Mutating a minibinder against an IS110 family transposase

The target is an IS110 family transposase from Eubacteriales, possibly a single domain of it.

Target sequence: MYNAVGIDVSKGKSTVAVLQPAGVIIRKPFNVNHTSSELDELAKYIGSLEGETRVVLECTGRYHEPVVKTLSEAGLFVSAVNPHLIKNFGNNSIRKVKSDPADAKKIARYTLATKIKHVAKN

Starting binder: SPIRTMLEAYLYANPGKGQKLFIDLGRAINEGLSIDEVAKIAMKKYGMSEETAKIAASMSRARQEGDDEAFDKFSIKDLERVLQAIASQ

Folding the sequences together gives this model.
């Protein structure tokens, strides 16, 4: 299981939340401006967490680009996901598909698309 | 909505029973079951307390409807209760 870092990206700033694998929120959500100094501090903070961490953020136009760049360059596992895909995750599973292989395929496709976006930012 | 972002980030980062829970609850919402009926699924199939199961059912409805205003009405504590119940599976 992984620490989850959720980042809600806006123009010039983001809200960050950190959750332990046990589902405990270890810090109240906090704001980070998209300056290099604040993003570097964020990367160091996330890197200091005990255990393995996965950062998840929603693509918001181009506003997420400096956040993804800084965190990925610091060696963090960062996934930038399409908000529409997250919102519809359960809907795709409910379109009268009841077989375990179809559910696994939807989940695998979602996970693969997220990893492709992470890698494709080279 | 910070609450929605945290829920989705947790479910994504930790594949398992939490994703299955929200798939099952979302299906029940889309089939037109009431919050109480959806909560019973969380109680019976996932061992949630009634209070936590009603929170999860209401979050699932907000999730399926894309209702960020409904998400803003949940507290951080509501989210922690749901996430801790998922993690205890």
């Amino acid at each position: 299981m992984y620490n989850a870092v959720g980042i809600d990206v806006s123009k010039g700033k983001s809200t960050v939340a950190v959750l332990q694998p046990a589902g405990v929120i270890i810090r109240k959500p906090f704001n980070v401006n998209h300056t290099s100094s604040e993003l570097d501090e964020l990367a160091k903070y996330i890197g200091s967490l005990e255990g393995e961490t996965r950062v998840v953020l929603e693509c918001t136009g181009r506003y997420h680009e400096p956040v993804v760049k800084t965190l990925s360059e610091a060696g963090l596992f960062v996934s930038a996901v399409n908000p529409h895909l997250i919102k519809n995750f359960g809907n795709n599973s409910i379109r009268k598909v009841k077989s375990d292989p179809a559910d696994a395929k939807k989940i695998a496709r979602y996970t693969l698309a997220t990893k492709i976006k992470h890698v494709a930012k080279n | 909505s910070p609450i929605r972002t945290m829920l989705e980030a947790y479910l994504y980062a930790n594949p398992g029973k939490g994703q299955k829970l929200f798939i099952d609850l979302g299906r029940a919402i889309n089939e037109g079951l009431s919050i109480d009926e959806v909560a019973k699924i969380a109680m019976k199939k996932y061992g949630m307390s009634e209070e936590t199961a009603k929170i999860a059912a209401s979050m699932s409805r907000a999730r399926q409807e894309g209702d960020d205003e409904a998400f803003d009405k949940f507290s951080i504590k509501d989210l922690e209760r749901v996430l801790q119940a998922i993690a205890s599976q």

Every structure here is predicted, and every effect comes from a model's scoring of the interface, not from measurement.

G66D ranks lower than the starting design. Binder Gly66 sits in a loop, just brushing target Lys87. Aspartate might pair with that lysine, but the model cannot place this mutant reliably. One possibility is that the loop needs glycine's flexibility in this sequence.

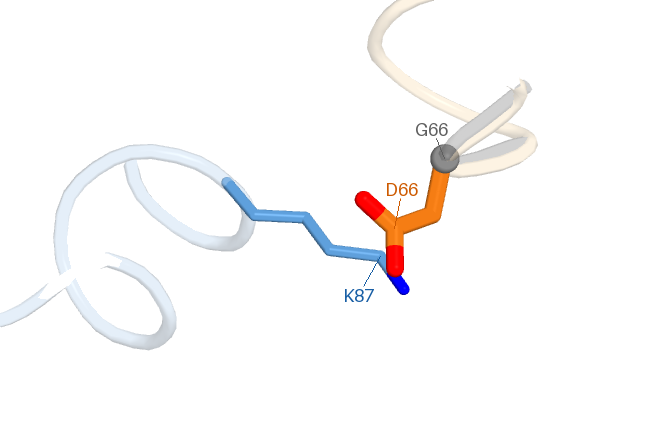
G66D laid onto the earlier pose near target Lys87, with the old residue in gray, the new one in orange and the target in blue. The close-ups each come from a single predicted structure, whose polar contacts are dashed; the text follows the consensus of the predictions, so the two can differ.

N14S+G66D also scores below the start. Binder Asn14, just past helix 1, rests on target Met1 and hydrogen-bonds to the backbone of Tyr2. Serine may be too short to do the same, but the binding mode is uncertain, and G66D alone already gives a loss.

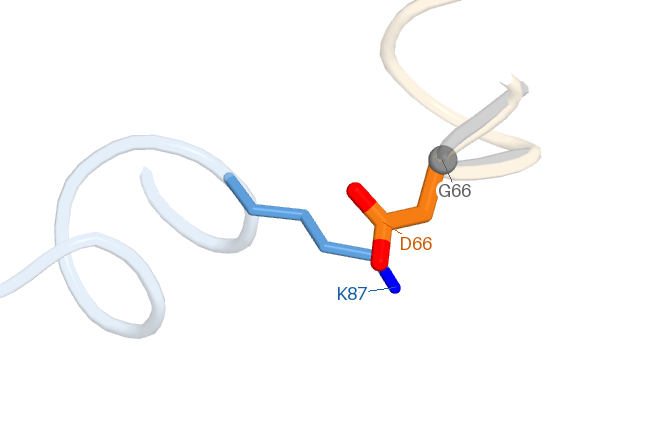
G66D, from the double mutant, laid onto the earlier pose beside target Lys87.

I23H+G66W gives a predicted loss. Binder Ile23, in helix 2, lies against target Phe89. Histidine makes that spot more polar, while tryptophan brings a bulky ring to the loop by target Lys87. Either could disturb the fit, and no dependable pose emerges to distinguish them.

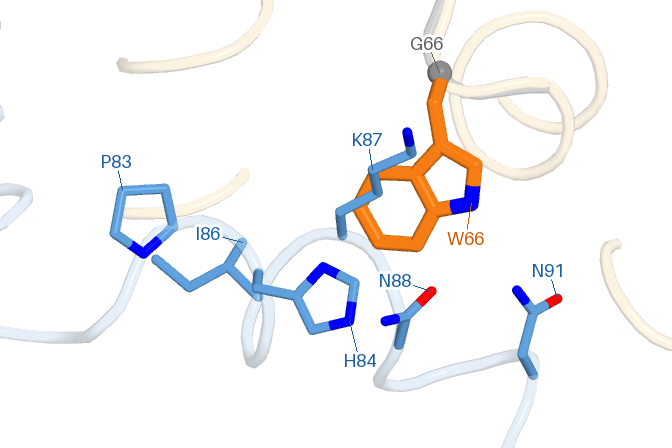
G66W laid onto the earlier pose near target Ile86, Lys87 and Asn88.

With E80D, predicted affinity is lower. Binder Glu80, in helix 6, lies along target Ile25 and hydrogen-bonds to its backbone. Aspartate keeps the charge but is one carbon shorter, so reach probably matters here, although the mutant's placement is too uncertain to confirm it.

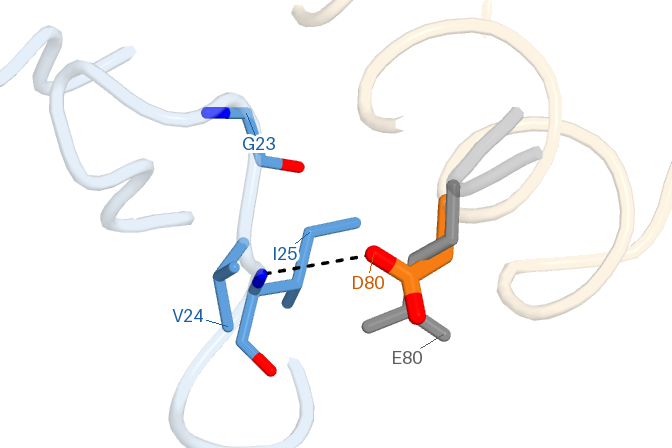
E80D beside target Gly23, Val24 and Ile25.

E80R+L83A ranks below the start. Arginine cannot accept the backbone hydrogen bond as Glu80 does, and alanine trims binder Leu83, which covers target Gly23. Both plausibly loosen helix 6 from this target loop, though the model settles on no clear arrangement.

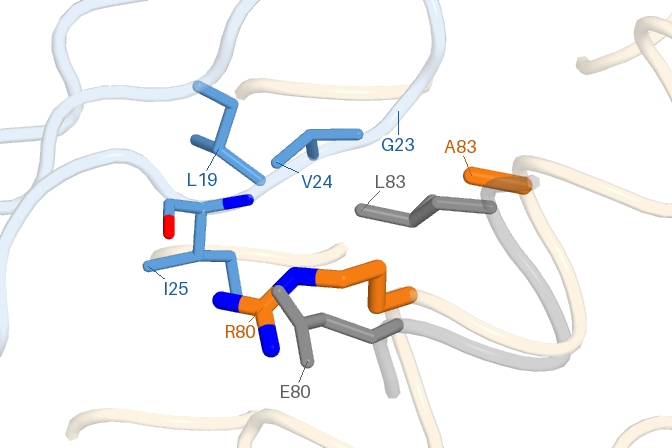
E80R+L83A laid onto the earlier pose near target Leu19, Gly23 and Ile25.

S49D+R63L+S75T scores about level with the start, which remains the incumbent. Binder loop positions 49 and 75 make no lasting target contact before or after. Arg63, in helix 4, grazes target Ile86 and Lys87, whereas Leu63 grazes Ile25 and Ile26. The binder docks differently, so the tie says little about leucine at the original site.

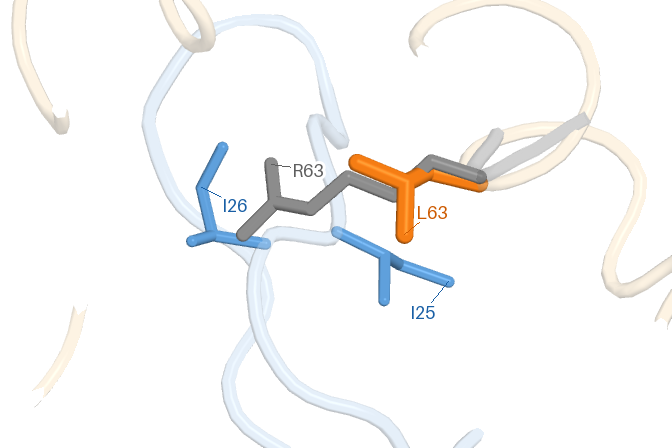
R63L near target Ile25 and Ile26, with the old binder laid onto the new pose.

P2I+I23G brings a large predicted gain and becomes the incumbent. At the start of binder helix 1, Pro2 hardly reaches target Asp8, whereas Ile2 settles against Thr15 and Pro29. Gly23 gives up the packing on target Phe89 and only skims Gly90 and Asn91. Binder Met6 also leaves target Pro29, and binder Arg27 leaves Ile94. The new hydrophobic contact at position 2 is an appealing explanation, but neither mutation is tested alone.

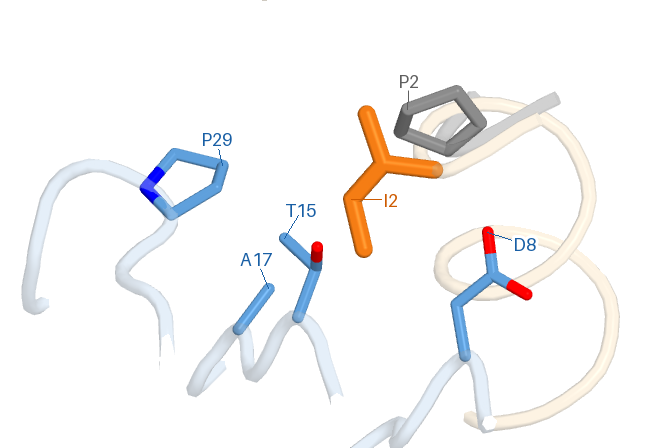
P2I among target Asp8, Thr15, Ala17 and Pro29.

I2K+E80S scores far below the incumbent. Lysine puts a charge where binder Ile2 meets target Thr15 and Pro29, and serine probably falls short of the Ile25 backbone that binder Glu80 reaches. The pose becomes unreliable, leaving each mutation's share of the loss unknown.

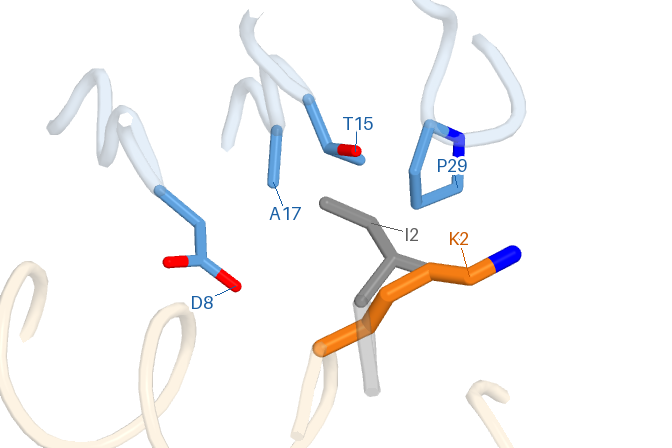
I2K near target Thr15, Ala17 and Pro29.

For E8L, predicted affinity is higher, and the mutation is carried forward. Binder Glu8, in helix 1, leans on target Ile86. Leu8 keeps that contact and adds Val81 and Glu58, although binder Tyr12 slips off target Ser79. Leucine likely suits the hydrophobic valine and isoleucine while removing a negative charge near target Glu58. As a lone mutation, it can take the credit.

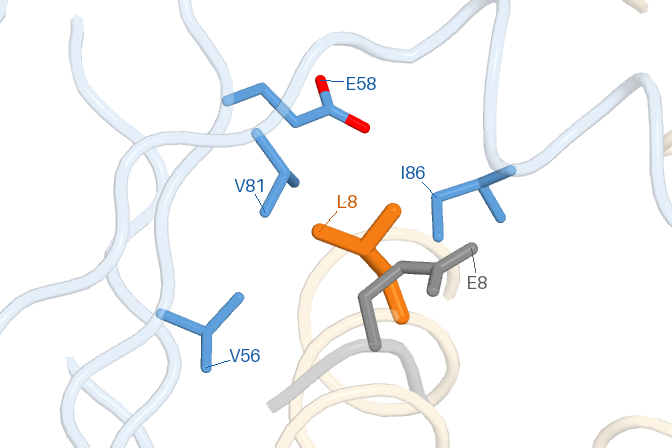
E8L with target Val56, Glu58, Val81 and Ile86.

R63M leaves the ranking essentially unchanged and is not kept. In the incumbent, binder Arg63 hydrogen-bonds to the backbone of target Ile86 and Lys87 and rests on Phe89. Methionine drops those bonds but lies against Ile86 and Phe89, and binder Gln84 picks up target Val24. Nonpolar packing seems a fair exchange for the polar contacts.

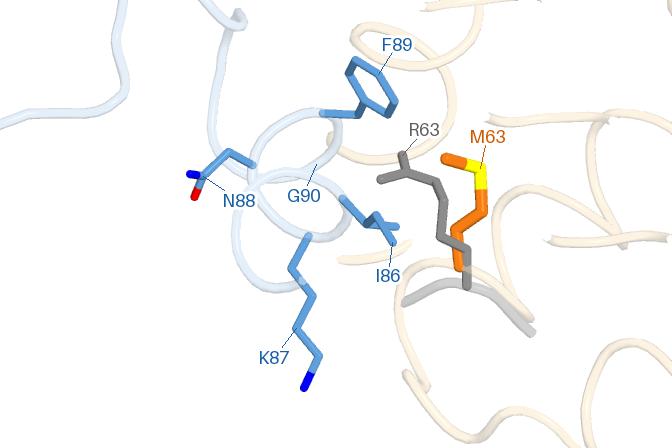
R63M beside target Ile86, Lys87 and Phe89.

L8T+N30E+E80L ranks far lower. Binder Thr8, smaller and more polar than leucine, retains target Ile86 but loses Glu58 and Val81. Leu80 still touches target Ile25 but cannot hydrogen-bond to it, and Glu30, in helix 2, gains only a glancing contact with Asn91. Binder Leu83 finds target Leu19, while Tyr10 loses Gly23 and Pro21, including its hydrogen bond. The loss may reflect several sites weakening together.

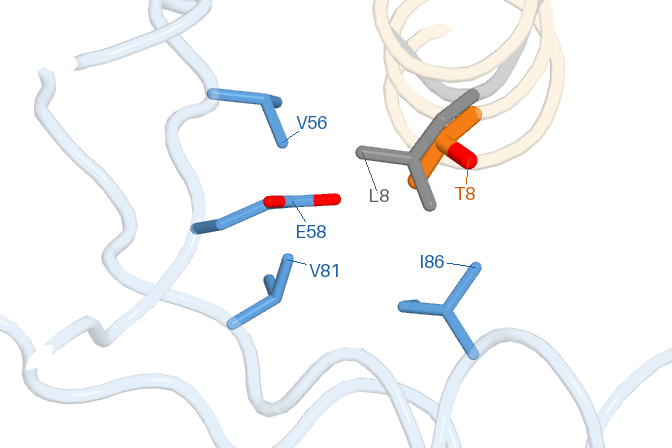
L8T facing target Glu58, Val81 and Ile86.

A large predicted loss follows I2K+A13W. Binder Lys2 keeps the contacts with target Thr15 and Pro29. Ala13, at the end of helix 1, fits against target Ala4 and Arg54; tryptophan spreads onto Tyr2, Val55, Val56, Phe77 and Ser79 and hydrogen-bonds to the Arg54 backbone. Despite this and some added packing along helix 1, binder Tyr10 loses target Pro21 and Asn14 stops packing on Tyr2. The ring may nudge its neighbors out of place, though the lysine's charge could also be costly.

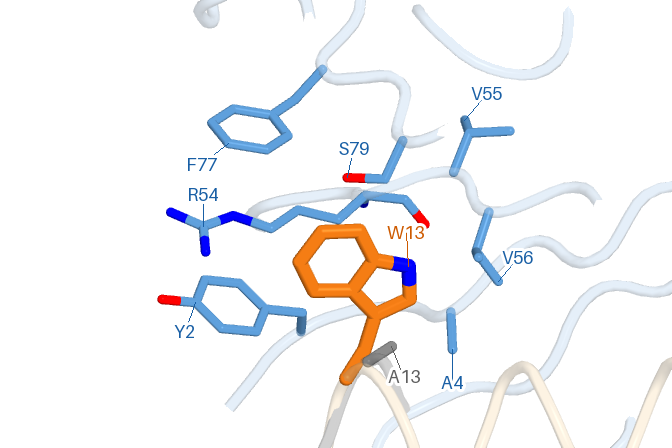
A13W amid target Tyr2, Ala4, Arg54, Val56 and Phe77.

Y12V+I76L scores above the incumbent and replaces it. Binder Tyr12, in helix 1, spans target Val56 and Val81, while valine touches only Val56. In helix 6, Leu76 covers target Ile25 and Pro29 just as isoleucine does. Binder Tyr10 and Leu83 both gain packing on target Leu19. A smaller residue at position 12 may let the helices seat better, but the two mutations cannot be separated.

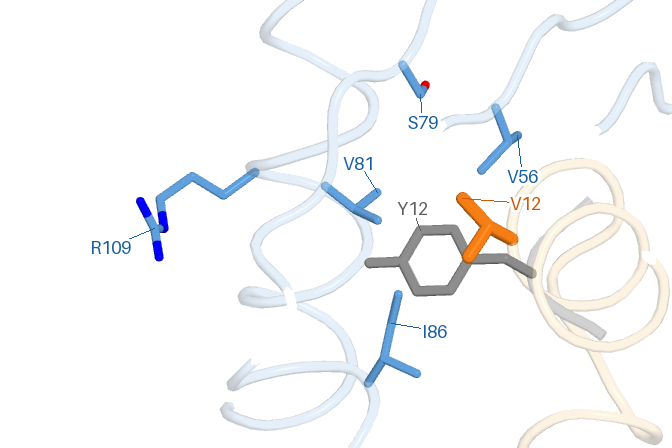
Y12V near target Val56, Ser79 and Val81.

S58R+S60A+R63L, all in binder helix 4, makes no clear difference to predicted affinity and is set aside. Positions 58 and 60 stay off the target. Leu63 trades arginine's hydrogen bond to the target Ile86 backbone and its Phe89 contact for packing on Ile86, and binder Val12 reaches target Val81. Position 63 again appears to tolerate a hydrophobic side chain.

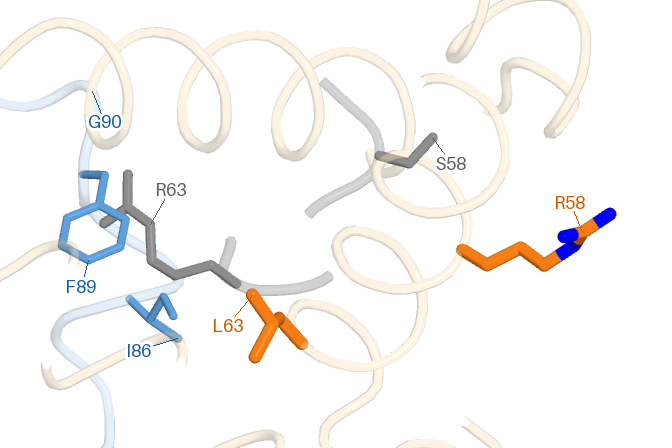
R63L and S58R, with target Ile86, Phe89 and Gly90.

K17V ranks about even, so the incumbent stays. Neither lysine nor valine at this spot in binder helix 2 holds any contact with the target, which fits the lack of an effect.

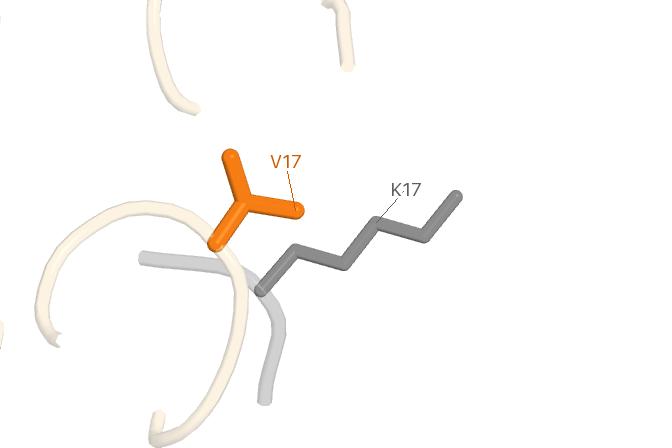
K17V, with no target residue close enough to draw.

Predicted affinity is much lower for Y10L+R63Q. Binder Tyr10, in helix 1, lies across target Leu19, Pro21 and Gly23 and hydrogen-bonds to the Pro21 backbone. Leucine, lacking both ring and hydroxyl, only skims Ala4, Leu19 and Pro21. Gln63 packs on target Ile86 in place of arginine's contacts. Binder Gln84 loses target Gly23, while Leu8 gains Leu85. Since position 63 accepts other replacements, the missing tyrosine is the likelier cause.

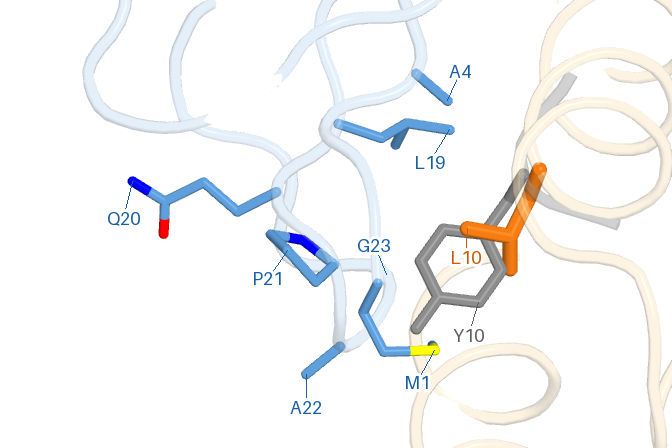
Y10L beside target Leu19, Pro21 and Gly23.

T5N+R27E comes out as a predicted loss. Binder Thr5, in helix 1, sits on the target strand at Gly6, Ile7 and Asp8. Asparagine keeps all of this and adds a hydrogen bond to the Ile7 backbone. In helix 2, Arg27 brushes target Gly90 and Glu27 brushes Arg95. Binder Ile2 loses target Ala17, but these small shifts do not clearly explain the result.

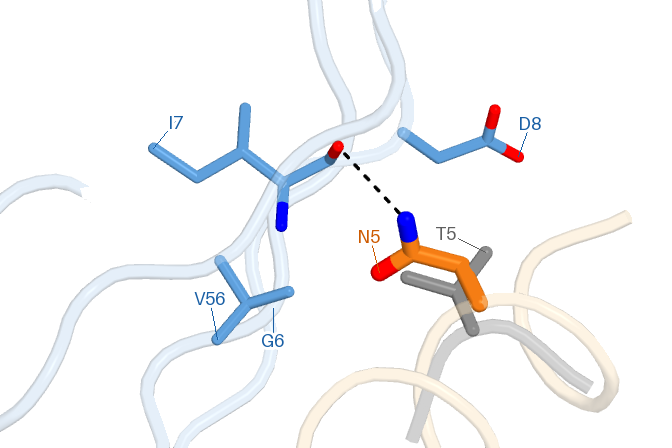
T5N against target Gly6, Ile7 and Asp8.

I3R+R63L+G66D ranks higher and takes over as the incumbent. Binder position 3, in helix 1, stays clear of the target as either residue. Leu63 again swaps arginine's contacts for packing on target Ile86, Asp66 forms a salt bridge with target Lys87, and the backbone of binder Ile2 gains a hydrogen bond to target Asp8. The salt bridge may help, yet G66D alone lowers the starting design's rank, so any benefit presumably depends on the surrounding sequence.

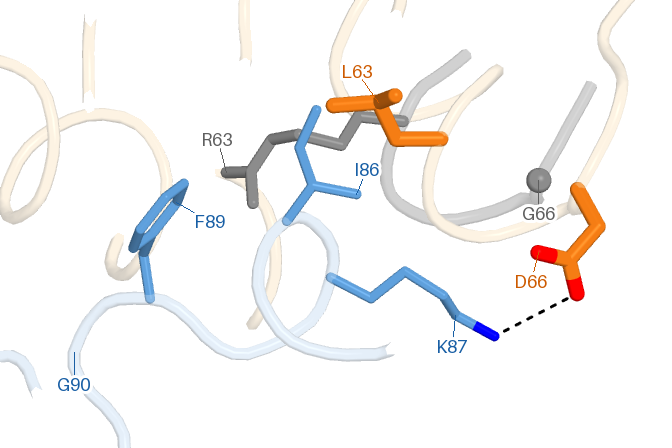
R63L and G66D next to target Ile86, Lys87 and Phe89.

A13T+G23D+D66S scores below the incumbent. Binder Ser66 gives up the salt bridge and hardly meets target Lys87. Thr13 adds target Tyr2 to alanine's contacts, and Asp23 presses a charged side chain against Phe89, which glycine only skims. Binder Ile2 gains target Asp8 and Leu76 gains Pro29, but Val12 loses Val56 and Asn14 its packing on Tyr2. Crowding at position 13, the charge at 23 and the missing salt bridge could each contribute.

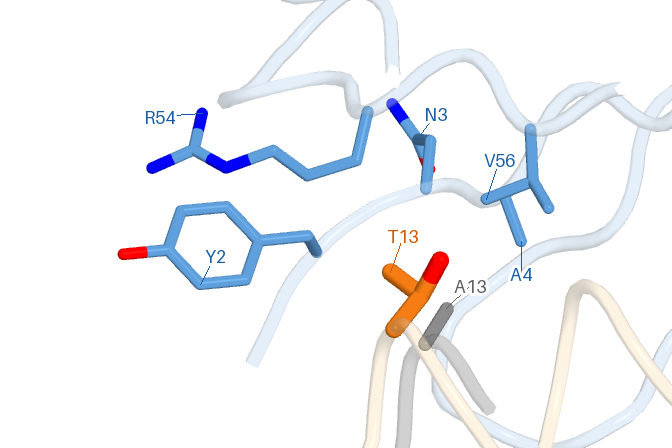
A13T near target Tyr2, Ala4 and Arg54.

The best design is therefore the start plus P2I+I3R+E8L+Y12V+I23G+R63L+G66D+I76L. It ranks far above the starting binder, and its interface is predicted with confidence.

Final sequence: SIRRTMLLAYLVANPGKGQKLFGDLGRAINEGLSIDEVAKIAMKKYGMSEETAKIAASMSRALQEDDDEAFDKFSLKDLERVLQAIASQ

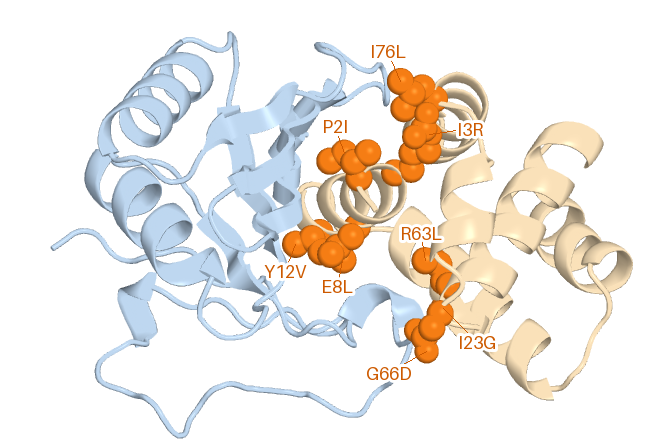
The whole final complex, with the target in pale blue, the binder in pale orange and side chains that differ from the start as orange spheres.

The predictions favor a binder whose helix 1 lays compact, mostly hydrophobic side chains across the target's strands. Binder Ile2 covers target Thr15, Ala17 and Pro29, Met6 meets Leu19, and small residues at 9, 12 and 13 fit over Val56 and Ala4. The best-isolated preference is leucine over glutamate at binder position 8, against target Val81 and Ile86. Binder Arg4 pairs with target Glu58 alongside it, though that position is never varied.

Around this core, the predictions favor side chains able to reach the target's backbone: binder Tyr10 to Pro21, Glu80 to Ile25 and, on weaker evidence, Asn14 to Tyr2. Binder leucines at 76 and 83 cover target Ile25 and Leu19. Position 63 accepts arginine, methionine or leucine by target Ile86, and Asp66 appears useful against target Lys87 only in the later sequence.

The changes to avoid are shortening binder Glu80 and, judging from combined mutations, replacing Tyr10, enlarging Ala13, or putting lysine at 2 or threonine at 8. Extra contacts at one position do not ensure higher predicted affinity, particularly when neighboring residues lose theirs.